The binder, a nanobody, covered a surface of helix, strands and loops on a DUF541 domain-containing protein from Nocardioides, where small hydrophobic side chains lay beside polar and charged ones. All structures and binding outcomes described here were computed, not measured.

Target sequence: MRTITVVGHGSTRVVPDTAALRVGAAHQGTSLAEALAGASSAGEAVVAVARRHVDAANVSSRDLSVWPAHDHGGRPAGFQARHGYTILCPDLALAGKIVTELATEVGDRLQVDGVTLEVADTAAAEVGAREAAYADALARASHLAALAGVRLGEVRAVVEGGAAGPMTGGPEALARRDVSFEPGQSTLSQTLTVTWSVT

Starting binder sequence: EVQLVESGGGVVQPGGSLRLSCAASGFFFFLFAMSWVRQAPGKGPEWVSSITLTGKTTYYADSVKGRFTISRDNSKNTLYLQMNSLRPEDTALYYCARENGFNTGRYDKSSQGTLVTVSS

The two are predicted to dock like this:
Amino acid sequence: MRTITVVGHGSTRVVPDTAALRVGAAHQGTSLAEALAGASSAGEAVVAVARRHVDAANVSSRDLSVWPAHDHGGRPAGFQARHGYTILCPDLALAGKIVTELATEVGDRLQVDGVTLEVADTAAAEVGAREAAYADALARASHLAALAGVRLGEVRAVVEGGAAGPMTGGPEALARRDVSFEPGQSTLSQTLTVTWSVT
Amino acid sequence: EVQLVESGGGVVQPGGSLRLSCAASGFFFFLFAMSWVRQAPGKGPEWVSSITLTGKTTYYADSVKGRFTISRDNSKNTLYLQMNSLRPEDTALYYCARENGFNTGRYDKSSQGTLVTVSS
């Protein structure tokens, strides 16, 4: 069976629409109980801030950790407790307000693990990228068939390659008094390996 | 891009004073605890001082307590280290660092460093 095999490339432009705020509420105390109570109190403040702006379904708590604390000289310094949270903010303009309020109301007990800008639903973009990849593969195979003096026949195989997810930068601050996030644009990419018979 | 640019180093006699500054850009400075770290010639890094994101709590290595003061101005995105009663042992490359995590001694970004020389 004579065949032509090509790799088609396709991409779709996406704009991040959701901020994932990964934060912690932490407290160091002289006892285990003090550390836990302080982290719990700080965590309540994190939830209170978040709940003013996003639905409860967009606020999730993560692991609570407690461990002995040591100073930089390796001497015992009590206990550290930390409660992690993820806050999904579907409005990027609101995300900056949440971050600013967290810094103010949680203060020094706040830890910021990261802020990432995400595309909440990539399904339509994935379809578009796949369609573009197939069109590219067909154009390439058609050109090769013409060069070889053959005609492109039936599709014999389609193998989906790995998709490259949207490429986003970290958040940047240009706000005067309020934090803001600028999403920019990202590209979701797809490859297809397609094999045609030839005659 | 995250940038930390320090200034204020130089040569000073024992007992003298210097003030180091660290200008931050490209990130939300007020969300991060900050530290000063020094490295003497031929030695590894030594933690000097740390300050919490609000500036309300400060920490010092035993070797600098009472002589050095860390501070920050979140409206100017600037970290400071006031160094008084300087000793020859304080001679080092001083750099500022952004902490990665709470009181872990781990940093995810640091400046290039400014040389402080204490000699008679």
């Amino acid at each position: 069976m004579r065949t032509i095999t090509v790799v088609g490339h396709g991409s779709t432009r996406v704009v991040p629409d959701t901020a994932a705020l990964r934060v912690g509420a932490a407290h160091q105390g002289t006892s285990l109980a003090e550390a836990l109570a302080g982290a719990s109190s700080a965590g309540e403040a994190v939830v209170a801030v978040a709940r003013r702006h996003v639905d409860a379904a967009n606020v999730s708590s993560r692991d609570l950790s407690v461990w002995p604390a040591h100073d930089h000289g390796g001497r015992p310094a009590g206990f550290q407790a930390r409660h992690g949270y993820t806050i999904l903010c579907p409005d990027l303009a609101l995300a900056g307000k949440i971050v600013t309020e967290l810094a103010t109301e949680v203060g020094d007990r706040l830890q910021v693990d990261g802020v990432t800008l995400e595309v909440a639903d990539t399904a339509a973009a994935e379809v578009g990228a796949r369609e573009a990849a197939y069109a590219d593969a067909l154009a390439r195979a058609s050109h090769l068939a013409a060069l070889a003096g053959v005609r492109l026949g039936e599709v014999r195989a389609v193998v989906e390659g790995g998709a490259a997810g949207p490429m986003t930068g970290g958040p940047e601050a240009l706000a005067r008094r309020d934090v803001s996030f600028e999403p920019g644009q990202s590209t979701l990419s797809q490859t297809l390996t397609v094999t045609w018979s030839v005659t | 891009e995250v940038q930390l640019v320090e200034s204020g180093g130089g040569v000073v006699q024992p007992g003298g004073s210097l003030r180091l500054s660290c200008a931050a850009s490209g990130f939300f400075f007020f969300l991060f605890a900050m530290s000063w770290v020094r490295q003497a010639p031929g030695k590894g890094p030594e933690w000097v001082s740390s300050i919490t994101l609000t500036g309300k709590t400060t920490y010092y290595a035993d070797s600098v307590k009472g002589r050095f003061t860390i501070s920050r101005d979140n409206s100017k995105n600037t970290l400071y280290l006031q160094m008084n009663s300087l000793r020859p042992e304080d001679t080092a490359l001083y750099y500022c660092a952004r902490e990665n995590g709470f009181n872990t001694g781990r940093y995810d970004k640091s400046s290039q460093g400014t040389l402080v020389t204490v000699s008679s």

Numbering is sequential along each chain and follows no antibody scheme. Each variant was made from the parent sequence, the best binder up to that point, and its changes were carried forward only where stated.

## Variant 1: Gly55

Tyrosine was put in place of Gly55, which only grazed target Asp108. Predicted affinity sank far below that of the parent sequence. No reliable complex was obtained; the binder loop may need glycine's small size or backbone freedom here.

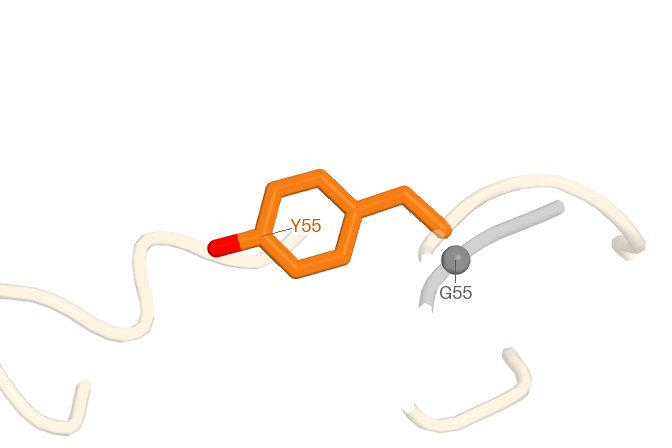
Tyrosine in place of Gly55, with old in gray, new in orange and no target residue (blue in close-ups) near enough to draw. Dashes in these pictures mark polar contacts in a single prediction; the text goes by what most predictions agree on, which may be fewer bonds.

## Variant 2: Phe28 and Thr54

This variant carried tryptophan in place of Phe28 and glycine in place of Thr54. Phe28 had rested on target Val179 and Phe181, while Thr54 touched target Gly107 and hydrogen-bonded to Asp108. In summary, the pair was a large predicted setback. The binder could not be placed with confidence, and neither change could be blamed alone.

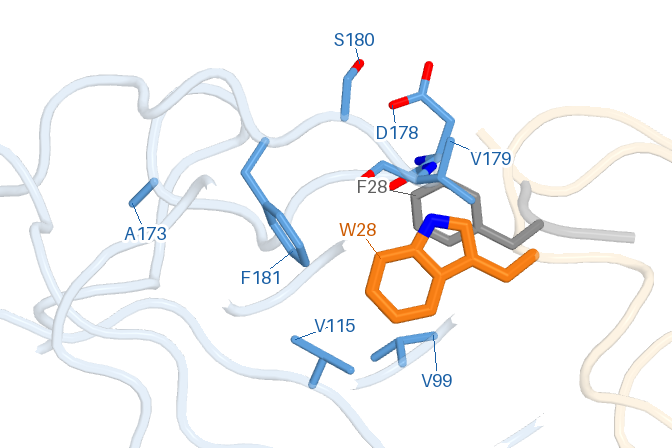
Tryptophan in place of Phe28, with target Val99, Val115, Val179 and Phe181.

## Variant 3: Thr52

Arginine went in place of Thr52, which touched and hydrogen-bonded to target Asp108. With arginine, the binder was expected to bind about as avidly as before. Arg52 bonded to the Asp108 backbone and binder Thr57 gained a bond to the same residue, perhaps offsetting packing lost by binder Leu53.

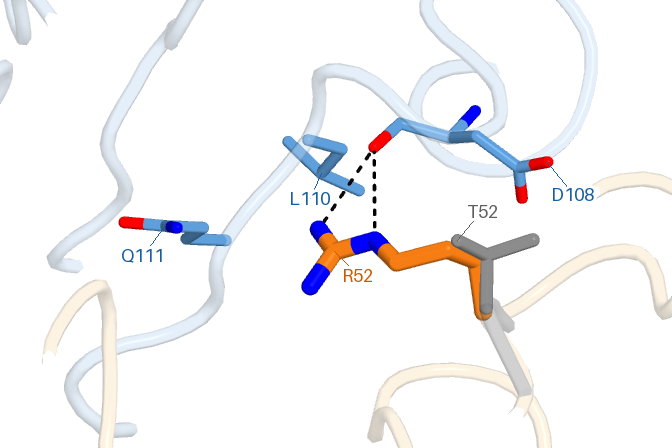
Arginine in place of Thr52, with target Asp108, Leu110 and Gln111.

## Variant 4: Gly101 and Phe102

Glutamine in place of Gly101 came with tyrosine in place of Phe102. Both old residues had brushed target Gln111, and Phe102 also skimmed Gln80 and Asp108. The takeaway was that predicted binding improved, and both changes were kept.

In a shifted pose, Gln101 lay against target Gln111 and Val112, making hydrogen bonds involving backbone atoms with both. Tyr102 met target Arg82 and Gln111 and hydrogen-bonded to Asp113, while binder Ser50, Tyr59 and Glu99 engaged target His72. The added amide and hydroxyl probably suited these partly polar strands, though their contributions were not separated.

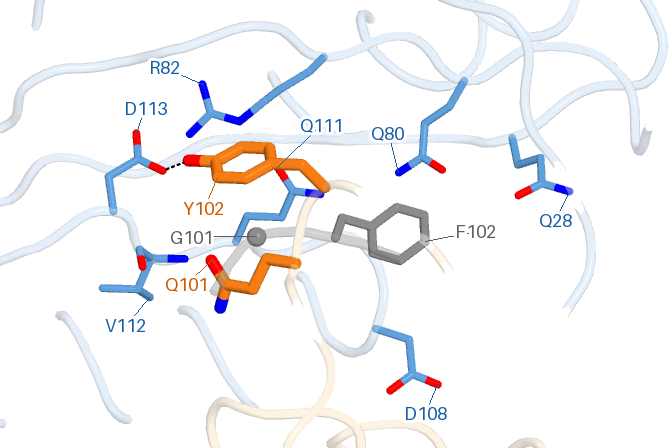
Glutamine in place of Gly101 and tyrosine in place of Phe102, with target Arg82, Gln111, Val112 and Asp113.

## Variant 5: Thr52

Alanine was tried in place of Thr52, a hydrogen-bond partner of target Asp108. Modelled recognition of the target was poorer. Ala52 still touched Asp108 but lacked the bond, and binder Leu53 lost contact with target Gly107. Since arginine had kept a bond and was tolerated, bonding seemed to matter more here than size.

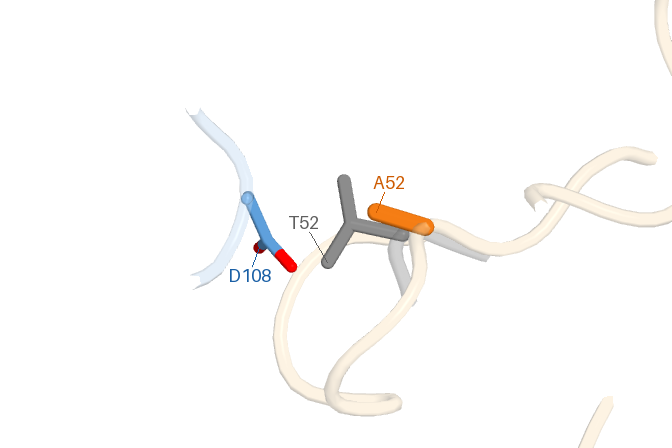
Alanine in place of Thr52, with target Asp108.

## Variant 6: Leu31

Glycine stood in place of Leu31, which had nestled against target Val99 and Val112. Computed affinity fell far below that of the parent sequence. No dependable pose emerged, plausibly because glycine offered nothing to cover these hydrophobic residues.

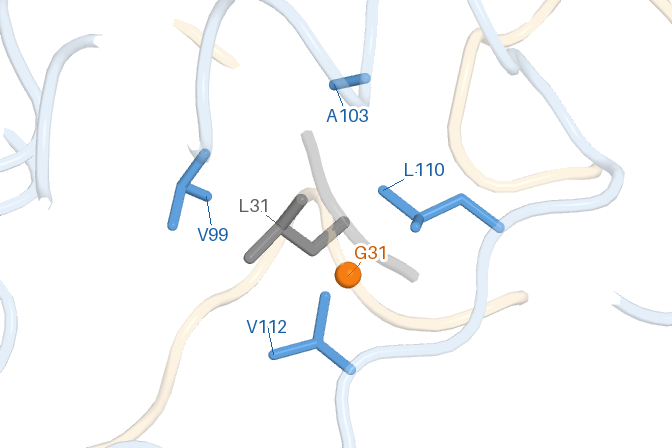
Glycine in place of Leu31, with target Val99, Ala103, Leu110 and Val112.

## Variant 7: Tyr102

Proline was put in place of Tyr102, which contacted target Arg82, Gln111 and Asp113. This amounted to a predicted setback. Pro102 reached only Gln111, binder Gln101 lost its backbone bond to that residue, and binder Ser50 and Glu99 lost interactions with target His72. Besides removing the aromatic ring and hydroxyl, proline may have distorted the loop.

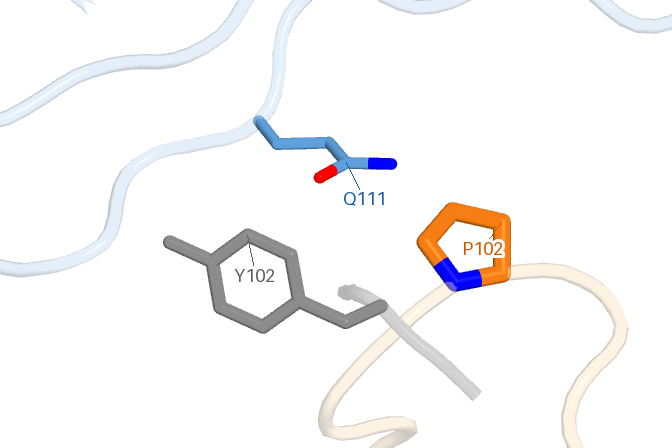
Proline in place of Tyr102, with target Gln111 and the old binder laid onto the new pose.

## Variant 8: Tyr59

This variant had threonine in place of Tyr59, which leaned on target His72. The binder was predicted to hold the target much as before. Thr59 made no lasting contact and binder Ser50 also left His72, but binder Tyr102 gained a hydrogen bond to target Arg82. The ring at position 59 appeared dispensable.

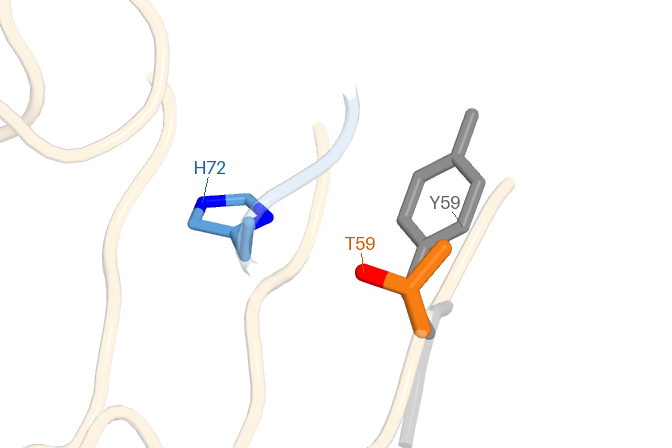
Threonine in place of Tyr59, with target His72.

## Variant 9: Thr52 and Lys56

Lysine in place of Thr52 was paired with tryptophan in place of Lys56. Thr52 had hydrogen-bonded to target Asp108, which Lys56 scarcely reached. The upshot was that computed binding deteriorated. Lys52 touched Asp108 without that bond, and Trp56 found no stable partner. As with arginine, binder Thr57 gained a bond and Leu53 lost packing, so the missing bond at position 52 may explain the difference, although Trp56 could have contributed.

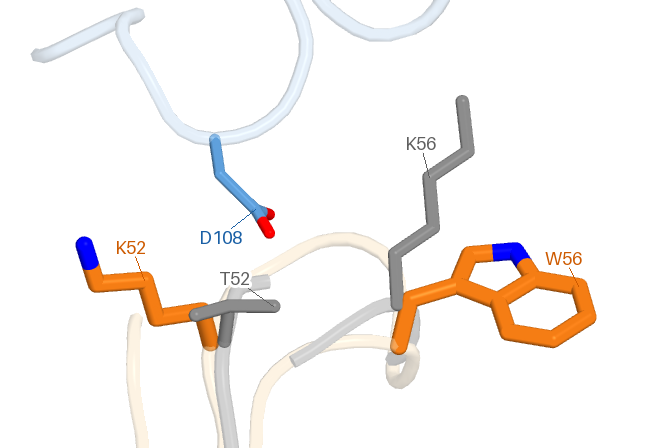
Lysine in place of Thr52 and tryptophan in place of Lys56, with target Asp108.

## Variant 10: Glu99

Glutamine went in place of Glu99, which hydrogen-bonded to target His72. In this variant, predicted recognition was poorer. Gln99 hardly met His72, and binder Thr104 came away from target Asp71. The carboxylate was probably a better acceptor for histidine than a neutral amide.

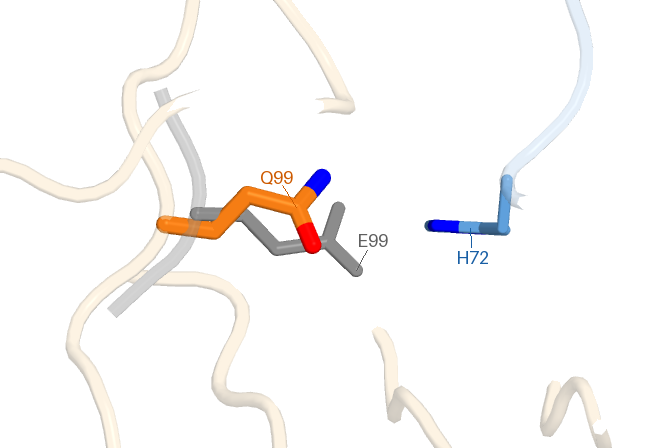
Glutamine in place of Glu99, with target His72.

## Variant 11: Leu31

Valine was tried in place of Leu31, which covered target Val99 and Val112. Predicted affinity rose above that of the parent sequence, and the change was carried forward. Val31 retained only the Val112 contact, while binder Thr104 gained a hydrogen bond to the backbone of target His70. A compact hydrophobic group may have let the binder seat better, but the local contacts did not explain the gain.

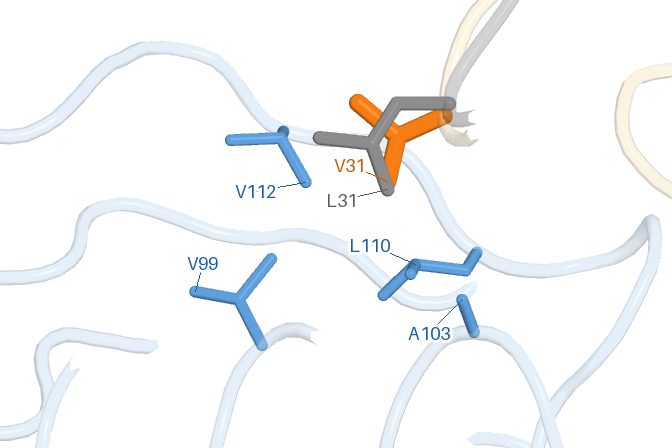
Valine in place of Leu31, with target Val99, Ala103, Leu110 and Val112.

## Variant 12: Phe28

Tryptophan alone was put in place of Phe28, which by then lay against target Val115, Val179 and Phe181. The result was a computed improvement, and the change was retained. Trp28 spanned target Gly96 and Val99 on the helix and Val112 and Val115 on the strand, so its larger ring probably filled this hydrophobic patch better. This cast suspicion on Gly54 in variant 2, although the parent sequence differed.

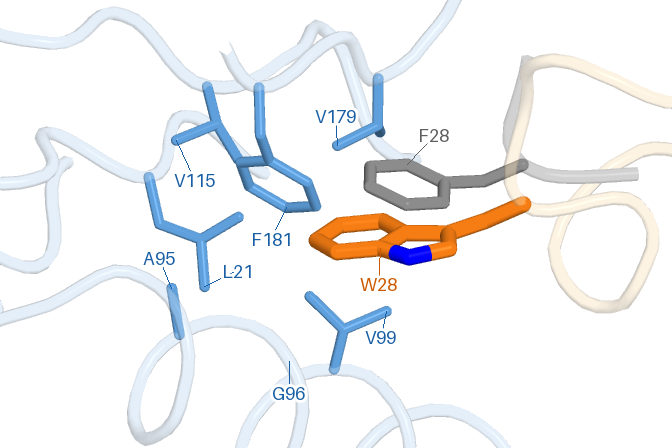
Tryptophan in place of Phe28, with target Gly96, Val99, Val115, Val179 and Phe181.

## Variant 13: Phe30 and Val31

Isoleucine in place of Phe30 accompanied tryptophan in place of Val31. Phe30 had covered target Val99, Thr100 and Ala103, and Val31 had touched target Val112. With both changes, the binder was expected to bind far less avidly. Ile30 kept only Ala103. Trp31 reached target Val99, Val112 and Val115 and bonded to the Val99 backbone, but binder Trp28 lost Val112. Reduced helix coverage, competition between the tryptophans, or both may have been responsible.

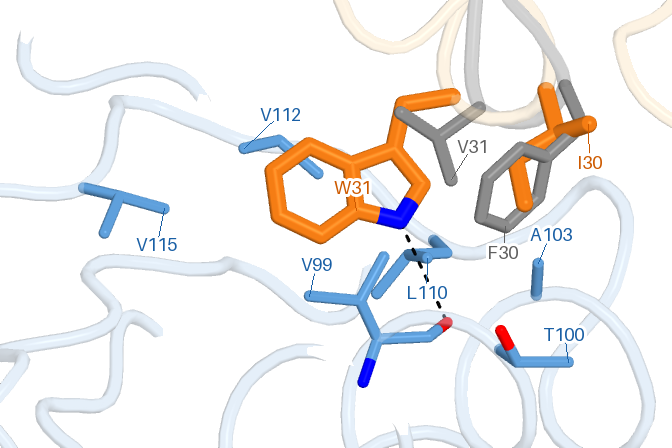
Isoleucine in place of Phe30 and tryptophan in place of Val31, with target Val99, Thr100, Ala103, Val112 and Val115.

## Variant 14: Phe27

Isoleucine stood in place of Phe27, which had no persistent target contact. The takeaway was that modelled binding held steady. Ile27 likewise stayed unengaged, probably explaining the tolerance, although binder Thr104 regained a bond to target His70 that had lapsed in variant 12.

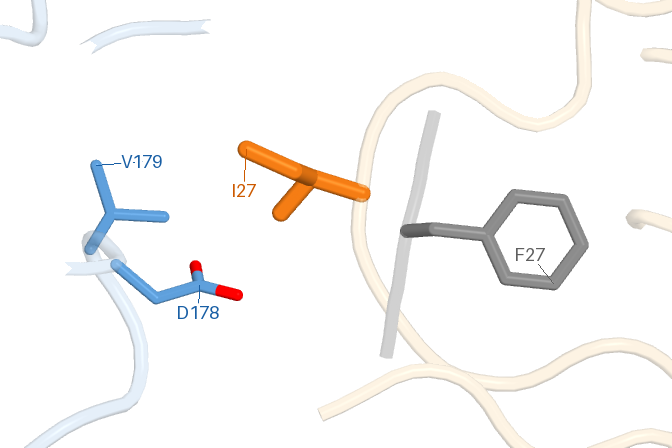
Isoleucine in place of Phe27, with target Asp178 and Val179.

## Variant 15: Thr54

Methionine went in place of Thr54, which touched target Gly107 and bonded to Asp108 through both backbone and side chain. Predicted recognition was far poorer. Met54 lay against target Ala103 and Gly107 but lost Asp108, the likely cause. Binder Trp28 also left target Gly96, and binder Tyr102 lost a bond to target Arg82. New contacts, including a salt bridge from binder Arg98 to target Glu172, did not compensate.

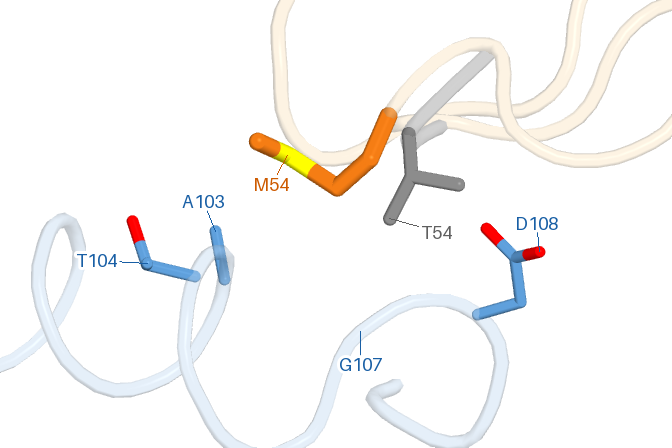
Methionine in place of Thr54, with target Ala103, Thr104, Gly107 and Asp108.

## Variant 16: Thr54

Tyrosine was tried in place of Thr54, beside target Gly107 and Asp108. Expected affinity dropped far below that of the parent sequence. No trustworthy pose was found. Tyrosine's hydroxyl, at the tip of a bulky ring, presumably sat too far out to substitute for threonine's.

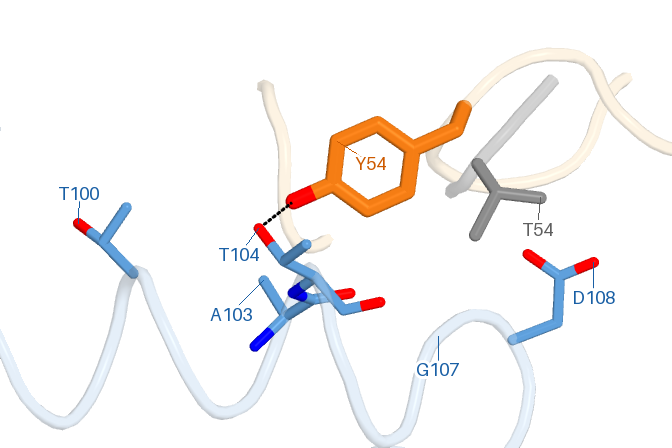
Tyrosine in place of Thr54, with target Thr100, Ala103, Thr104, Gly107 and Asp108.

## Variant 17: Arg98

This variant had aspartate in place of Arg98, which lacked a consistent target partner. Overall, the change was predicted to be neutral. Asp98 formed a salt bridge with target Arg177, whose benefit may have been cancelled by the cost of shedding water.

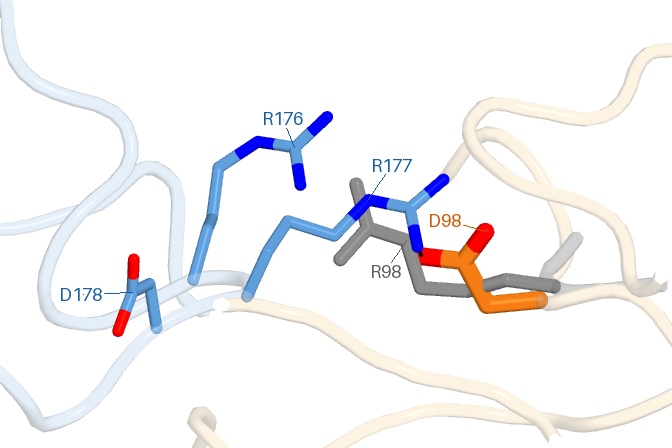
Aspartate in place of Arg98, with target Arg176, Arg177 and Asp178.

## The best design and the target's preferences

Variant 12 was the best overall, combining Trp28, Val31, Gln101 and Tyr102. It was predicted to bind far better than the starting binder, with a confidently modelled interface.

Final binder sequence: EVQLVESGGGVVQPGGSLRLSCAASGFWFFVFAMSWVRQAPGKGPEWVSSITLTGKTTYYADSVKGRFTISRDNSKNTLYLQMNSLRPEDTALYYCARENQYNTGRYDKSSQGTLVTVSS

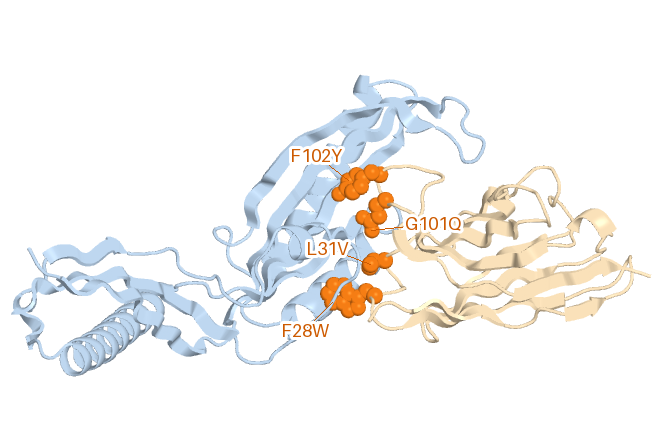
The final complex, with the target pale blue, the binder pale orange and side chains that differ from the start as orange spheres.

The predictions favored hydrophobic groups of matched size over the target's helix and its strand residues Val112 and Val115: tryptophan at binder position 28 and compact valine at 31, alongside Phe30. At target Asp108, they favored a hydrogen-bond donor at binder position 52 and threonine at 54, flanking Leu53. Binder Gln101 and Tyr102 supplied hydrogen bonds to the target's strands, and acidic Glu99 suited target His72.

The predictions argued against glycine at binder position 31, alanine at 52, bulky residues at 54 or 55, glutamine at 99, proline at 102, and Ile30 combined with Trp31. Positions 27, 59 and 98 tolerated the changes tried, without predicted gain.